A phenylalanine sits just after a proline in one of the target's loops, offering an aromatic ring in a site made of loops and helical residues. The target is the bifunctional protein PaaZ from Planctomycetia, possibly a single domain of it, and the binder is a 63-residue helical minibinder.

Target sequence: MAESLHYDDLELGDVWESRGRTITETDVVNFGTLTGDTDPLHMDVEFAQTTPFRQRIAHGLLGLSLAAGLASECPRVKTDAFSQISEWSFLKPIYFGDTVRVITEVVDKRDSGRRRGQVTWRRRLVNQRNETVQEGLFDTVVSMSPIALMNRRRAA

Starting binder: GAEEFEKLVREHLEEMRKTEGAYKDDDFLEMNVDYMKEQKAKHPDMTLEEIADETERLVAPFV

Predicted starting complex, target first:
Amino acid sequence: MAESLHYDDLELGDVWESRGRTITETDVVNFGTLTGDTDPLHMDVEFAQTTPFRQRIAHGLLGLSLAAGLASECPRVKTDAFSQISEWSFLKPIYFGDTVRVITEVVDKRDSGRRRGQVTWRRRLVNQRNETVQEGLFDTVVSMSPIALMNRRRAA
Amino acid sequence: GAEEFEKLVREHLEEMRKTEGAYKDDDFLEMNVDYMKEQKAKHPDMTLEEIADETERLVAPFV
């Protein structure tokens, strides 16, 4: 099992691509039941045929939830806090049977106190046709490594 | 005609993109253009405004 990355291991422009995850009818029904969002666009095959989508689609927030989950292992990071999602866009529908993956890029780093830094990640949820279906920014607080902390204290 | 209606639909969706941030993705915009053209063909007496209102309601849960 690969060790988790610390703040000092991250560089602007670093990119990771997660494994794929196929979205099933069961996923969507369970998400709808769990969250209470049982809109017929997600739940009613006959209704969905009458919409521009022509079929049922996954909840947008299920897509966002999967992006967070897929990204948690890619890369593994010593995350102290998950502070914000911003500028999240829902661009294309996710259909049942689609396979999605998340592409994560480090776009900003800011030192935050003595033991941690803030990292802004750009995430794009992409489907099996390499189309971006959702995208936006995640902000996290990431721990510094013990060695980096020791070096920073000596240099201060 | 149908070409004139399509032009009006595109102008409407482009305006929503600019003012409301809707239809950001070009393929999604085209999907909605196709749908509105079909609705006009099925219901010739419906106005652009009526078709657009119905379509917007149907796609609202997408978010």

Every structure and effect described here comes from computational prediction, not from measurement. Each round mutates the template, the best binder so far, and is judged against it.

## Round 1

Glu38 to Asp with Phe62 to Ile is a predicted loss for binding. Asp38 keeps the salt bridge to target Arg54. Phe62, near the end of the binder's third helix, lies against target Phe53 and the stretch from Phe90 to Pro93, whereas Ile62 reaches only Phe53. New backbone hydrogen bonds to target Gly60 and Leu61 apparently do not make up for the lost packing. The starting binder remains the template.

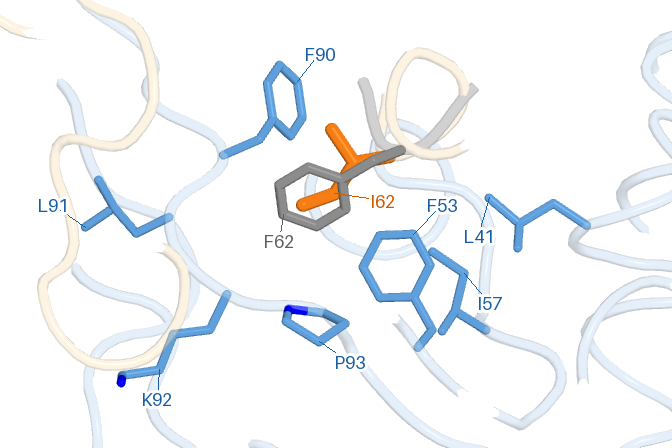
Phe62 to Ile near target Phe53 and Phe90 to Pro93, with the old side chain gray, the new one orange and target residues blue. The close-ups each come from a single predicted structure, whose polar contacts are dashed; the text goes by what most predictions agree on, which may be fewer bonds.

## Round 2

Compared with the template, the binder carrying Lys24 to Asp and Leu58 to Phe shows a large loss of predicted affinity. No reliable complex emerges, so only the old contacts offer clues. Lys24, in a binder loop, hydrogen-bonds to target Ser89 and rests on Leu91, which a short Asp may not reach. Leu58, in the third helix, fits against target Phe47, Thr51 and Pro52, where a ring may be too bulky. Neither mutation is kept.

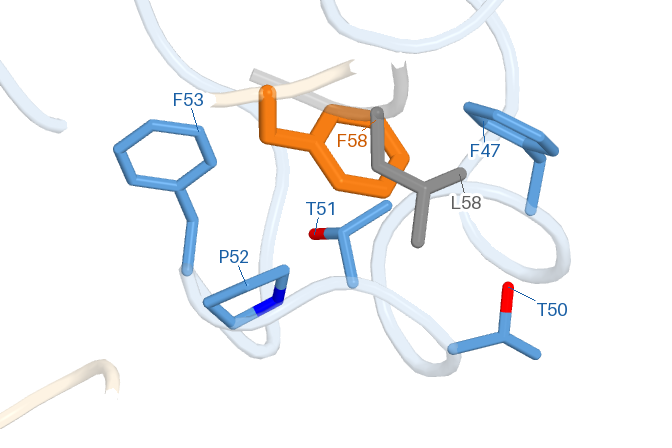
Leu58 to Phe beside target Phe47, Thr51 and Pro52.

## Round 3

When Tyr35 to Phe and Phe62 to Met are introduced, the modelled complex is tighter. Phe35, in the second helix, gives up a hydrogen bond to the backbone of target Thr50 but still covers Thr50, Thr51 and Pro52. Met62 keeps target Phe53, Phe90 and Pro93, leaves Leu91 and Lys92, and adds Ile57. A flexible, unbranched chain may suit this hydrophobic patch.

The binder's tail also bonds to the backbone of target Gly60 and Leu61, but it does so in round 1 too, so those bonds alone do not explain the gain. The two mutations share the credit and enter the template.

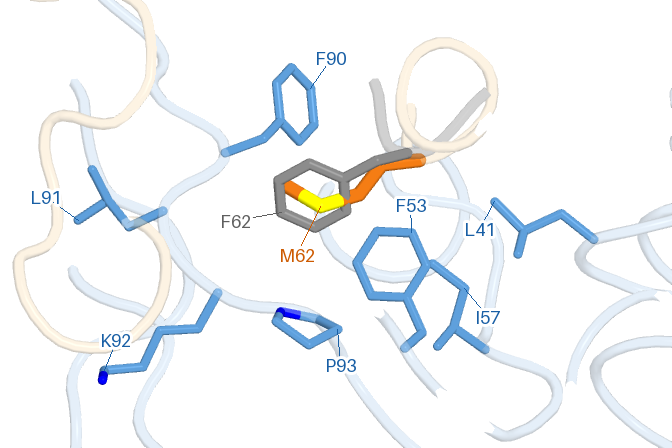
Phe62 to Met among target Phe53, Ile57, Phe90 and Pro93.

## Round 4

For the variant with Asp27 to Ser, Met31 to Phe and Pro61 to Val, predicted binding strength shrinks sharply. Its placement on the target is uncertain. Ser cannot replace Asp27's salt bridge to target Lys92, and Phe may crowd the spot Met31 fills by target Pro52, Phe53 and Pro93. Val replaces a proline that touches target Asp39, Leu41 and His42. Any of these could be responsible, and the template stands.

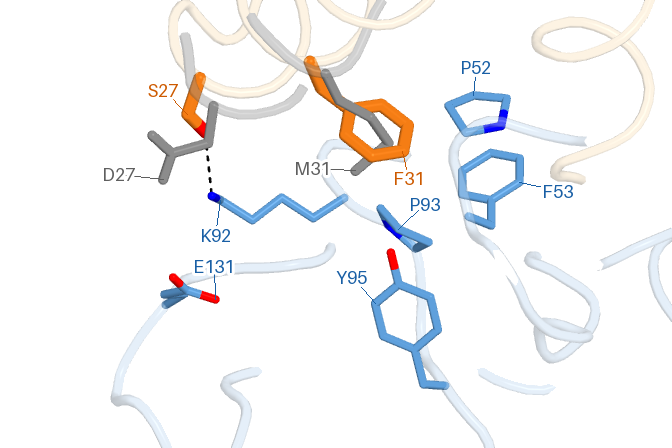
Met31 to Phe and Asp27 to Ser near target Pro52, Phe53, Lys92 and Pro93.

## Round 5

The combination of Glu56 to Asp, Pro61 to Lys and Val63 to Pro is a predicted gain for binding. Position 56 has no stable contact either way. Lys61 gives up target Leu41 and His42 but forms a salt bridge with Asp39, a plausible source of the gain. Pro63 no longer packs against target Leu61, yet keeps Phe90 and the backbone bonds to Gly60 and Leu61, and its ring may steady the tail.

Elsewhere, binder Phe28 picks up target Pro93, while binder Met31 and Val59 loosen their contacts. All three mutations join the template.

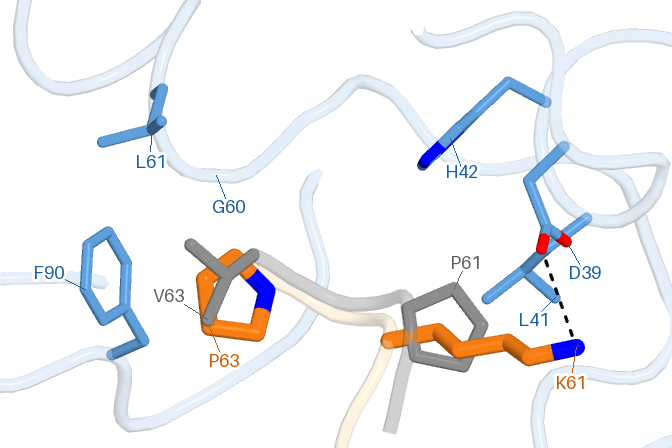
Val63 to Pro and Pro61 to Lys near target Asp39, Gly60, Leu61 and Phe90.

## Round 6

Relative to the template, the binder with Asp25 to Pro and Glu38 to Asp shows a steep drop in computed affinity. Asp38 again holds target Arg54. Asp25 rests on target Leu91 and Lys92 and pairs with the lysine's charge, while Pro25 makes no lasting contact. Binder Lys24 also loses its hydrogen bond to target Ser89, and binder Pro63 its bond to target Leu61. Disruption of the binder's loop seems the likelier cause, and both mutations are dropped.

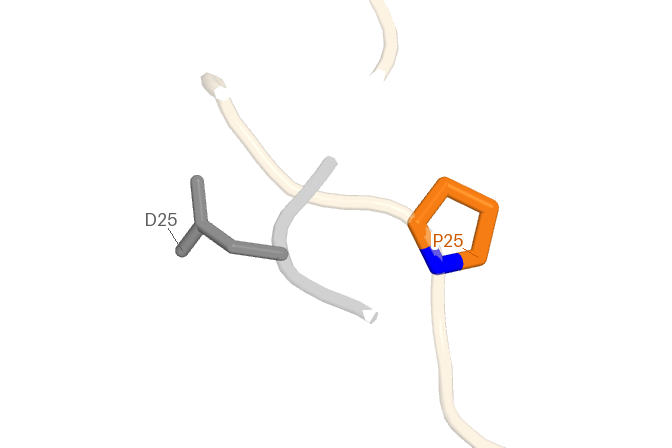
Asp25 to Pro, with the old binder laid onto the new pose and no target residue near enough to draw.

## Round 7

With Asp25 to Gln and Met62 to Tyr, the predicted complex is much weaker. The binder finds no dependable position. Gln removes the charge facing target Lys92, and Tyr brings a rigid ring and a hydroxyl to the nonpolar patch around target Phe53, Ile57 and Phe90. Phe is accommodated there in the starting binder, so ring size alone is a doubtful explanation. The template is unchanged.

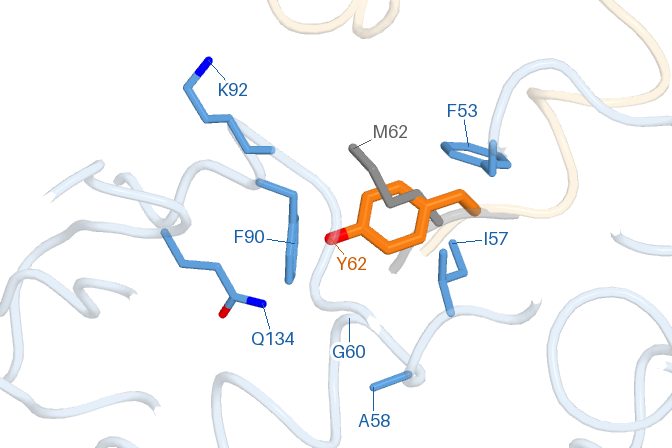
Met62 to Tyr near target Phe53, Ile57, Gly60 and Phe90.

## Round 8

For the variant with Lys24 to Glu, Phe28 to Leu and Phe35 to Lys, expected binding strength falls a long way. The model settles on no clear arrangement. The charge beside target Ser89 is reversed, and two rings go: Phe28 from target Phe53 and Pro93, and Phe35 from target Thr50 to Pro52. Losing so much nonpolar cover is probably costly, and the variant is set aside.

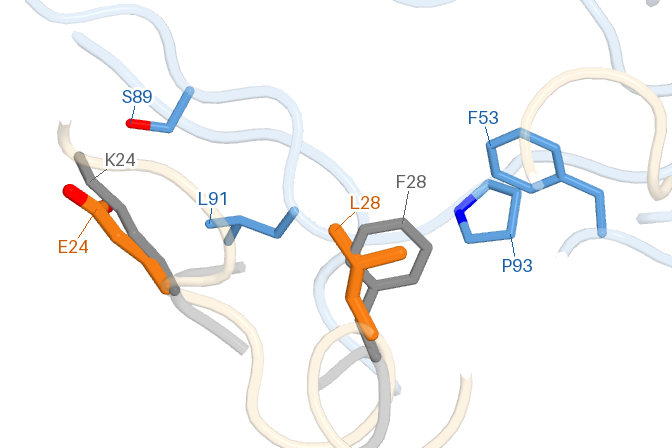
Phe28 to Leu and Lys24 to Glu, laid onto the template's pose near target Phe53, Ser89, Leu91 and Pro93.

## Round 9

Met31 to Arg, Val59 to Phe and Pro63 to Asp together are a large predicted loss for binding. No trustworthy pose results. Met31 and Val59 only graze the area around target Pro52, but Arg adds charge and Phe adds bulk where there may be little room. Asp63 would put an acid beside target Phe90. None is carried forward.

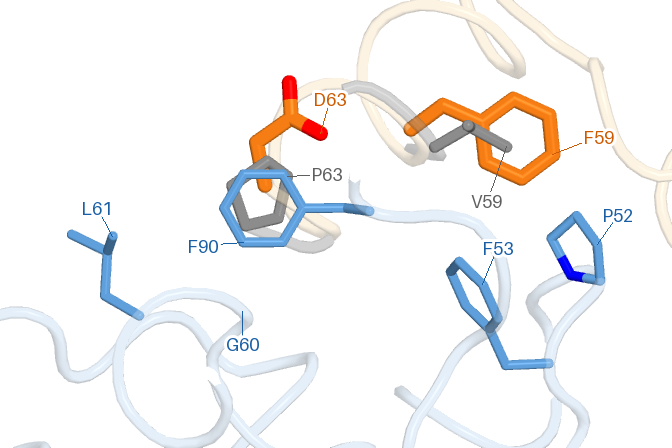
Pro63 to Asp and Val59 to Phe near target Pro52, Phe53 and Phe90.

## Round 10

Against the template, the binder carrying Phe28 to Leu and Leu58 to Gln shows a loss of predicted affinity. Leu28 only brushes target Phe53 and Pro93, where the ring packs properly. Gln58 keeps target Phe47 and Thr51 but loses Pro52. Binder Met31 and Met62 gain some contact, yet thinner packing on the target's Pro52 and Phe53 probably outweighs it. The template stays.

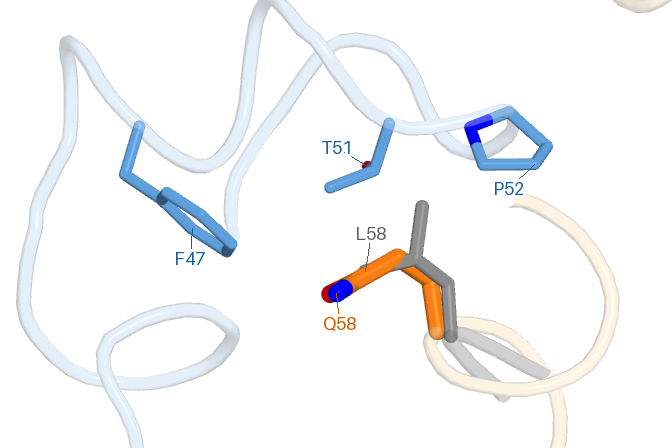
Leu58 to Gln beside target Phe47, Thr51 and Pro52.

## Round 11

When Phe35 to Leu and Leu58 to Asp are introduced, the modelled complex is far weaker. Its geometry is unresolved. Both original side chains lie on target Thr51 and Pro52. Leu offers less surface than the ring, and Asp would be costly to bury beside target Phe47, so the pair may undermine the same patch. Both are discarded.

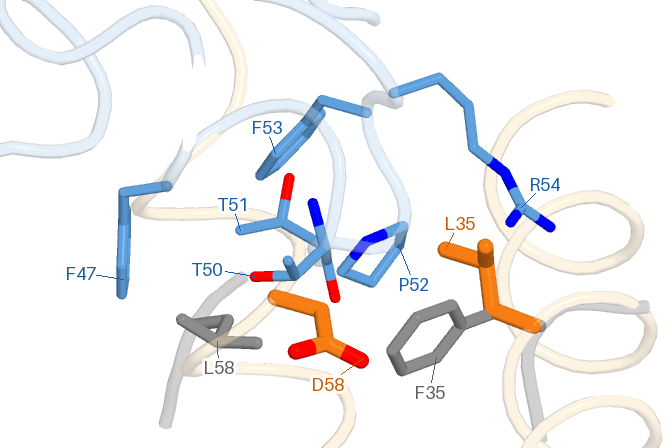
Phe35 to Leu and Leu58 to Asp, laid onto the template's pose near target Phe47 and Thr50 to Arg54.

## Round 12

For the variant with Asp25 to Phe, Leu58 to Phe and Met62 to Ile, computed binding strength shrinks greatly. There is no credible pose to inspect. Phe25 cannot pair with target Lys92, Phe58 may crowd target Phe47 and Pro52, and Ile62 covers little of its patch in round 1. Each position has featured in an earlier loss, so the blame cannot be divided. The template holds.

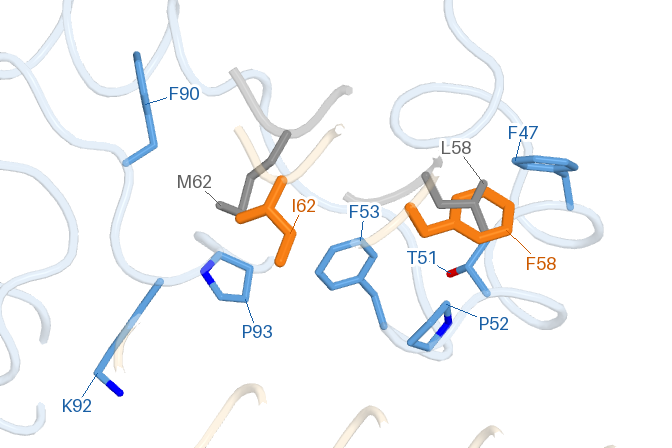
Met62 to Ile and Leu58 to Phe near target Phe47, Pro52, Phe53 and Phe90.

## Round 13

The set of Lys24 to Phe, Asp27 to Ile and Asn32 to Asp is a heavy predicted loss for binding. The binder's position is again in doubt. Nonpolar side chains cannot reproduce the hydrogen bond to target Ser89 or the salt bridge to Lys92, and Asp32 adds charge near target Pro52. The polar edge of the site may suit these changes poorly, and none is kept.

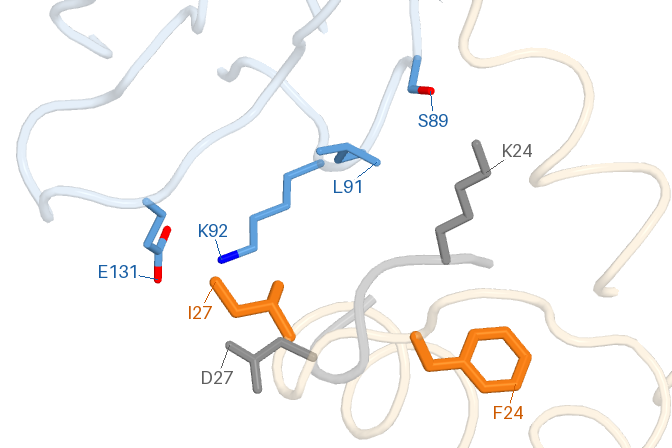
Asp27 to Ile and Lys24 to Phe near target Ser89, Leu91, Lys92 and Glu131.

## Round 14

Compared with the template, the binder with Lys24 to Arg and Asp34 to Glu shows essentially no change in predicted affinity. Arg24 reproduces the hydrogen bond to target Ser89 and the packing on Leu91, suggesting that either long, basic side chain serves. Position 34 only skims target Arg54 with either acid. The template is retained.

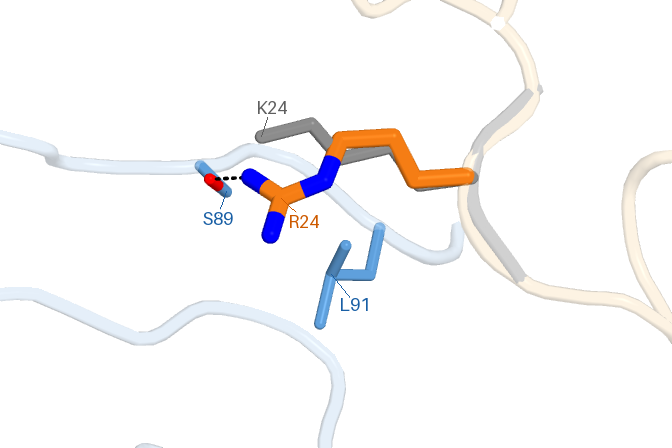
Lys24 to Arg beside target Ser89 and Leu91.

## Round 15

With Phe35 to Gly, Val59 to Ile and Pro63 to Asp, the predicted complex is much weaker. Gly35 loses all the ring's packing on target Thr50, Thr51 and Pro52, and glycine may also destabilize the helix. Ile59 remains marginal, and Asp63 keeps the backbone bonds and the contact with target Phe90. The missing ring is the leading suspect, and the variant is dropped.

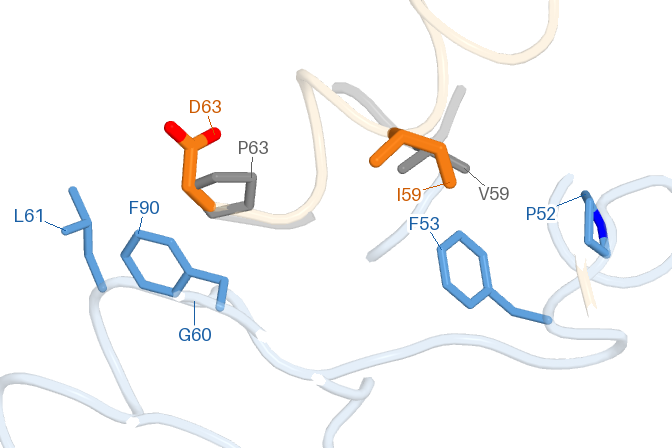
Pro63 to Asp and Val59 to Ile near target Pro52, Phe53, Gly60 and Phe90.

## Round 16

For the variant with Lys61 to Val and Pro63 to Trp, modelled binding strength shrinks sharply. Val61 touches target Asp39, Leu41 and His42 but cannot form the salt bridge. Trp63 packs against target Leu61 and Phe90 but loses the backbone bond to Leu61. The added packing seems a poor trade for these polar links, so the template stands.

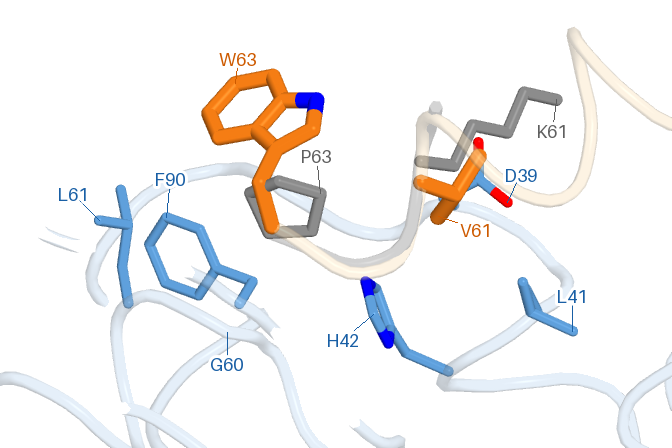
Pro63 to Trp and Lys61 to Val near target Asp39, Leu41, Leu61 and Phe90.

## Round 17

Lys24 to Arg with Asp27 to Gly is predicted to be about neutral for binding. Arg24 keeps its contacts and adds a salt bridge to target Glu135. Gly27 loses the bridge to target Lys92, but also removes an acid from near target Glu131. These effects may cancel, and they suggest that Asp27's salt bridge alone does not explain rounds 4 and 13. Neither mutation is adopted.

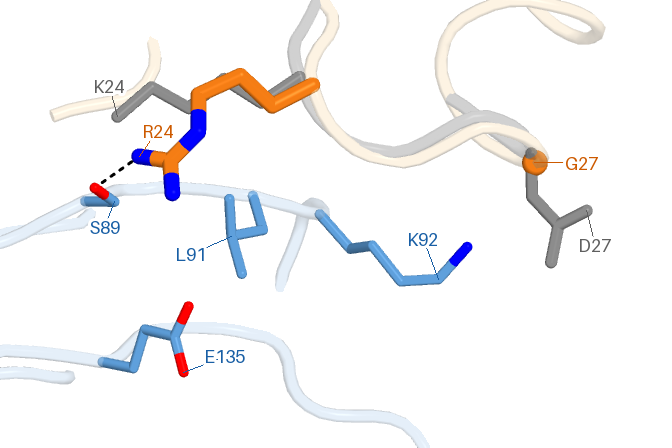
Lys24 to Arg and Asp27 to Gly near target Ser89, Leu91, Lys92 and Glu135.

## Round 18

Relative to the template, the binder carrying Glu3 to Ala and Asp34 to Lys shows about the same computed affinity. Position 3, in the first helix, has no stable target contact. Position 34 stays at the fringe of target Arg54, apparently too peripheral for a charge reversal to matter. The template is unchanged.

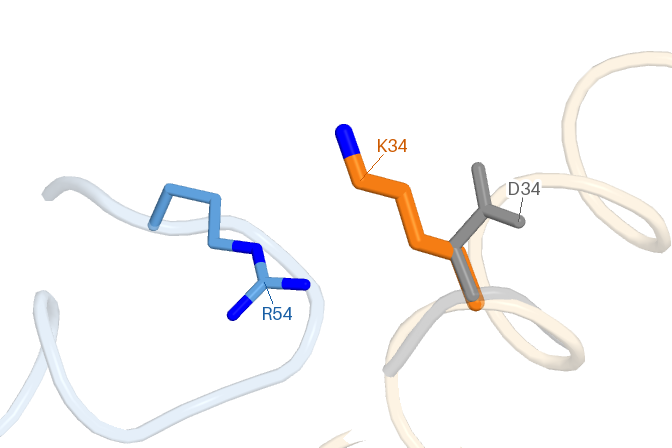
Asp34 to Lys near target Arg54.

## Round 19

When Val9 to Ala and Asp34 to Lys are introduced, the predicted complex is hardly different. Neither residue at position 9 engages the target, and Lys34 loses even the glancing contact with target Arg54. Binder Met62 gains a contact with target Lys92, to no evident benefit. The template stays.

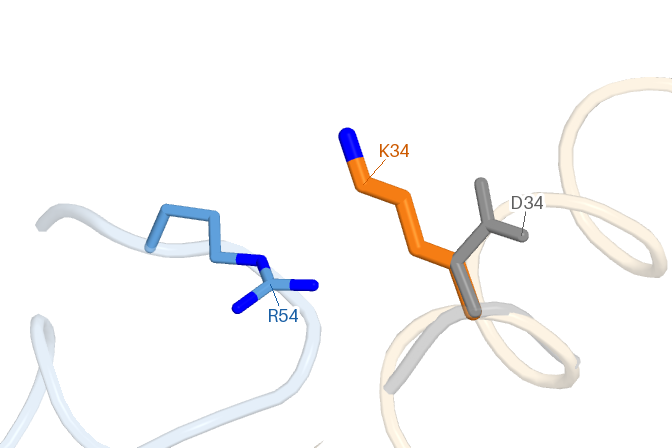
Asp34 to Lys, with target Arg54 drawn.

## What the target wants

The best design is the template from round 5, carrying Tyr35 to Phe, Glu56 to Asp, Pro61 to Lys, Phe62 to Met and Val63 to Pro. It is predicted to bind far better than the starting binder, with a confidently modelled interface.

Final binder: GAEEFEKLVREHLEEMRKTEGAYKDDDFLEMNVDFMKEQKAKHPDMTLEEIADETDRLVAKMP

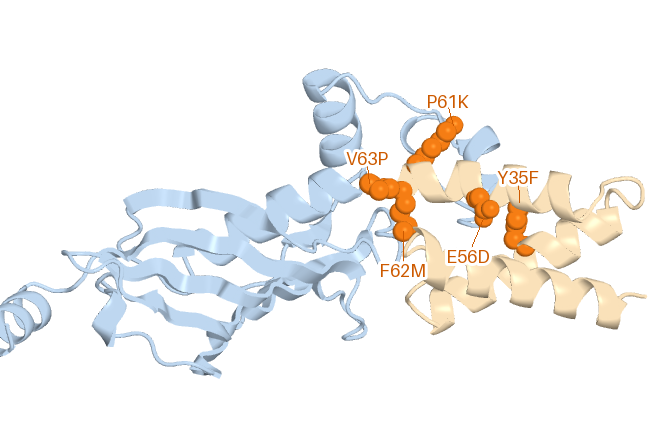
The final complex, with the target pale blue, the binder pale orange and side chains that differ from the start as orange spheres.

The predictions favor close nonpolar cover of the target's loop around Pro52 and Phe53. On the binder, that means aromatic rings at 28 and 35, Leu at 58, and a flexible Met at 62 that also reaches target Ile57, Phe90 and Pro93. A compact Pro63 suits the tail, whose backbone bonds to target Gly60 and Leu61.

Around this core, they favor Lys or Arg at binder position 24 for target Ser89 and Leu91, Asp25 for target Lys92, and Lys61 for target Asp39. An acid at binder position 38 pairs with target Arg54, with Glu the safer choice. Binder positions 3, 9 and 34 tolerate the changes tried, and Asp27 can give way to Gly, at least alongside Arg24.

The predictions disfavor replacing the rings at 28 and 35 with nonaromatic residues, polar or bulkier residues at 58, Ile or Tyr at 62, and Asp or Trp at 63. They also disfavor removing the charges at 24, 25 and 61. Because every round combines mutations, these preferences are inferences from patterns across variants.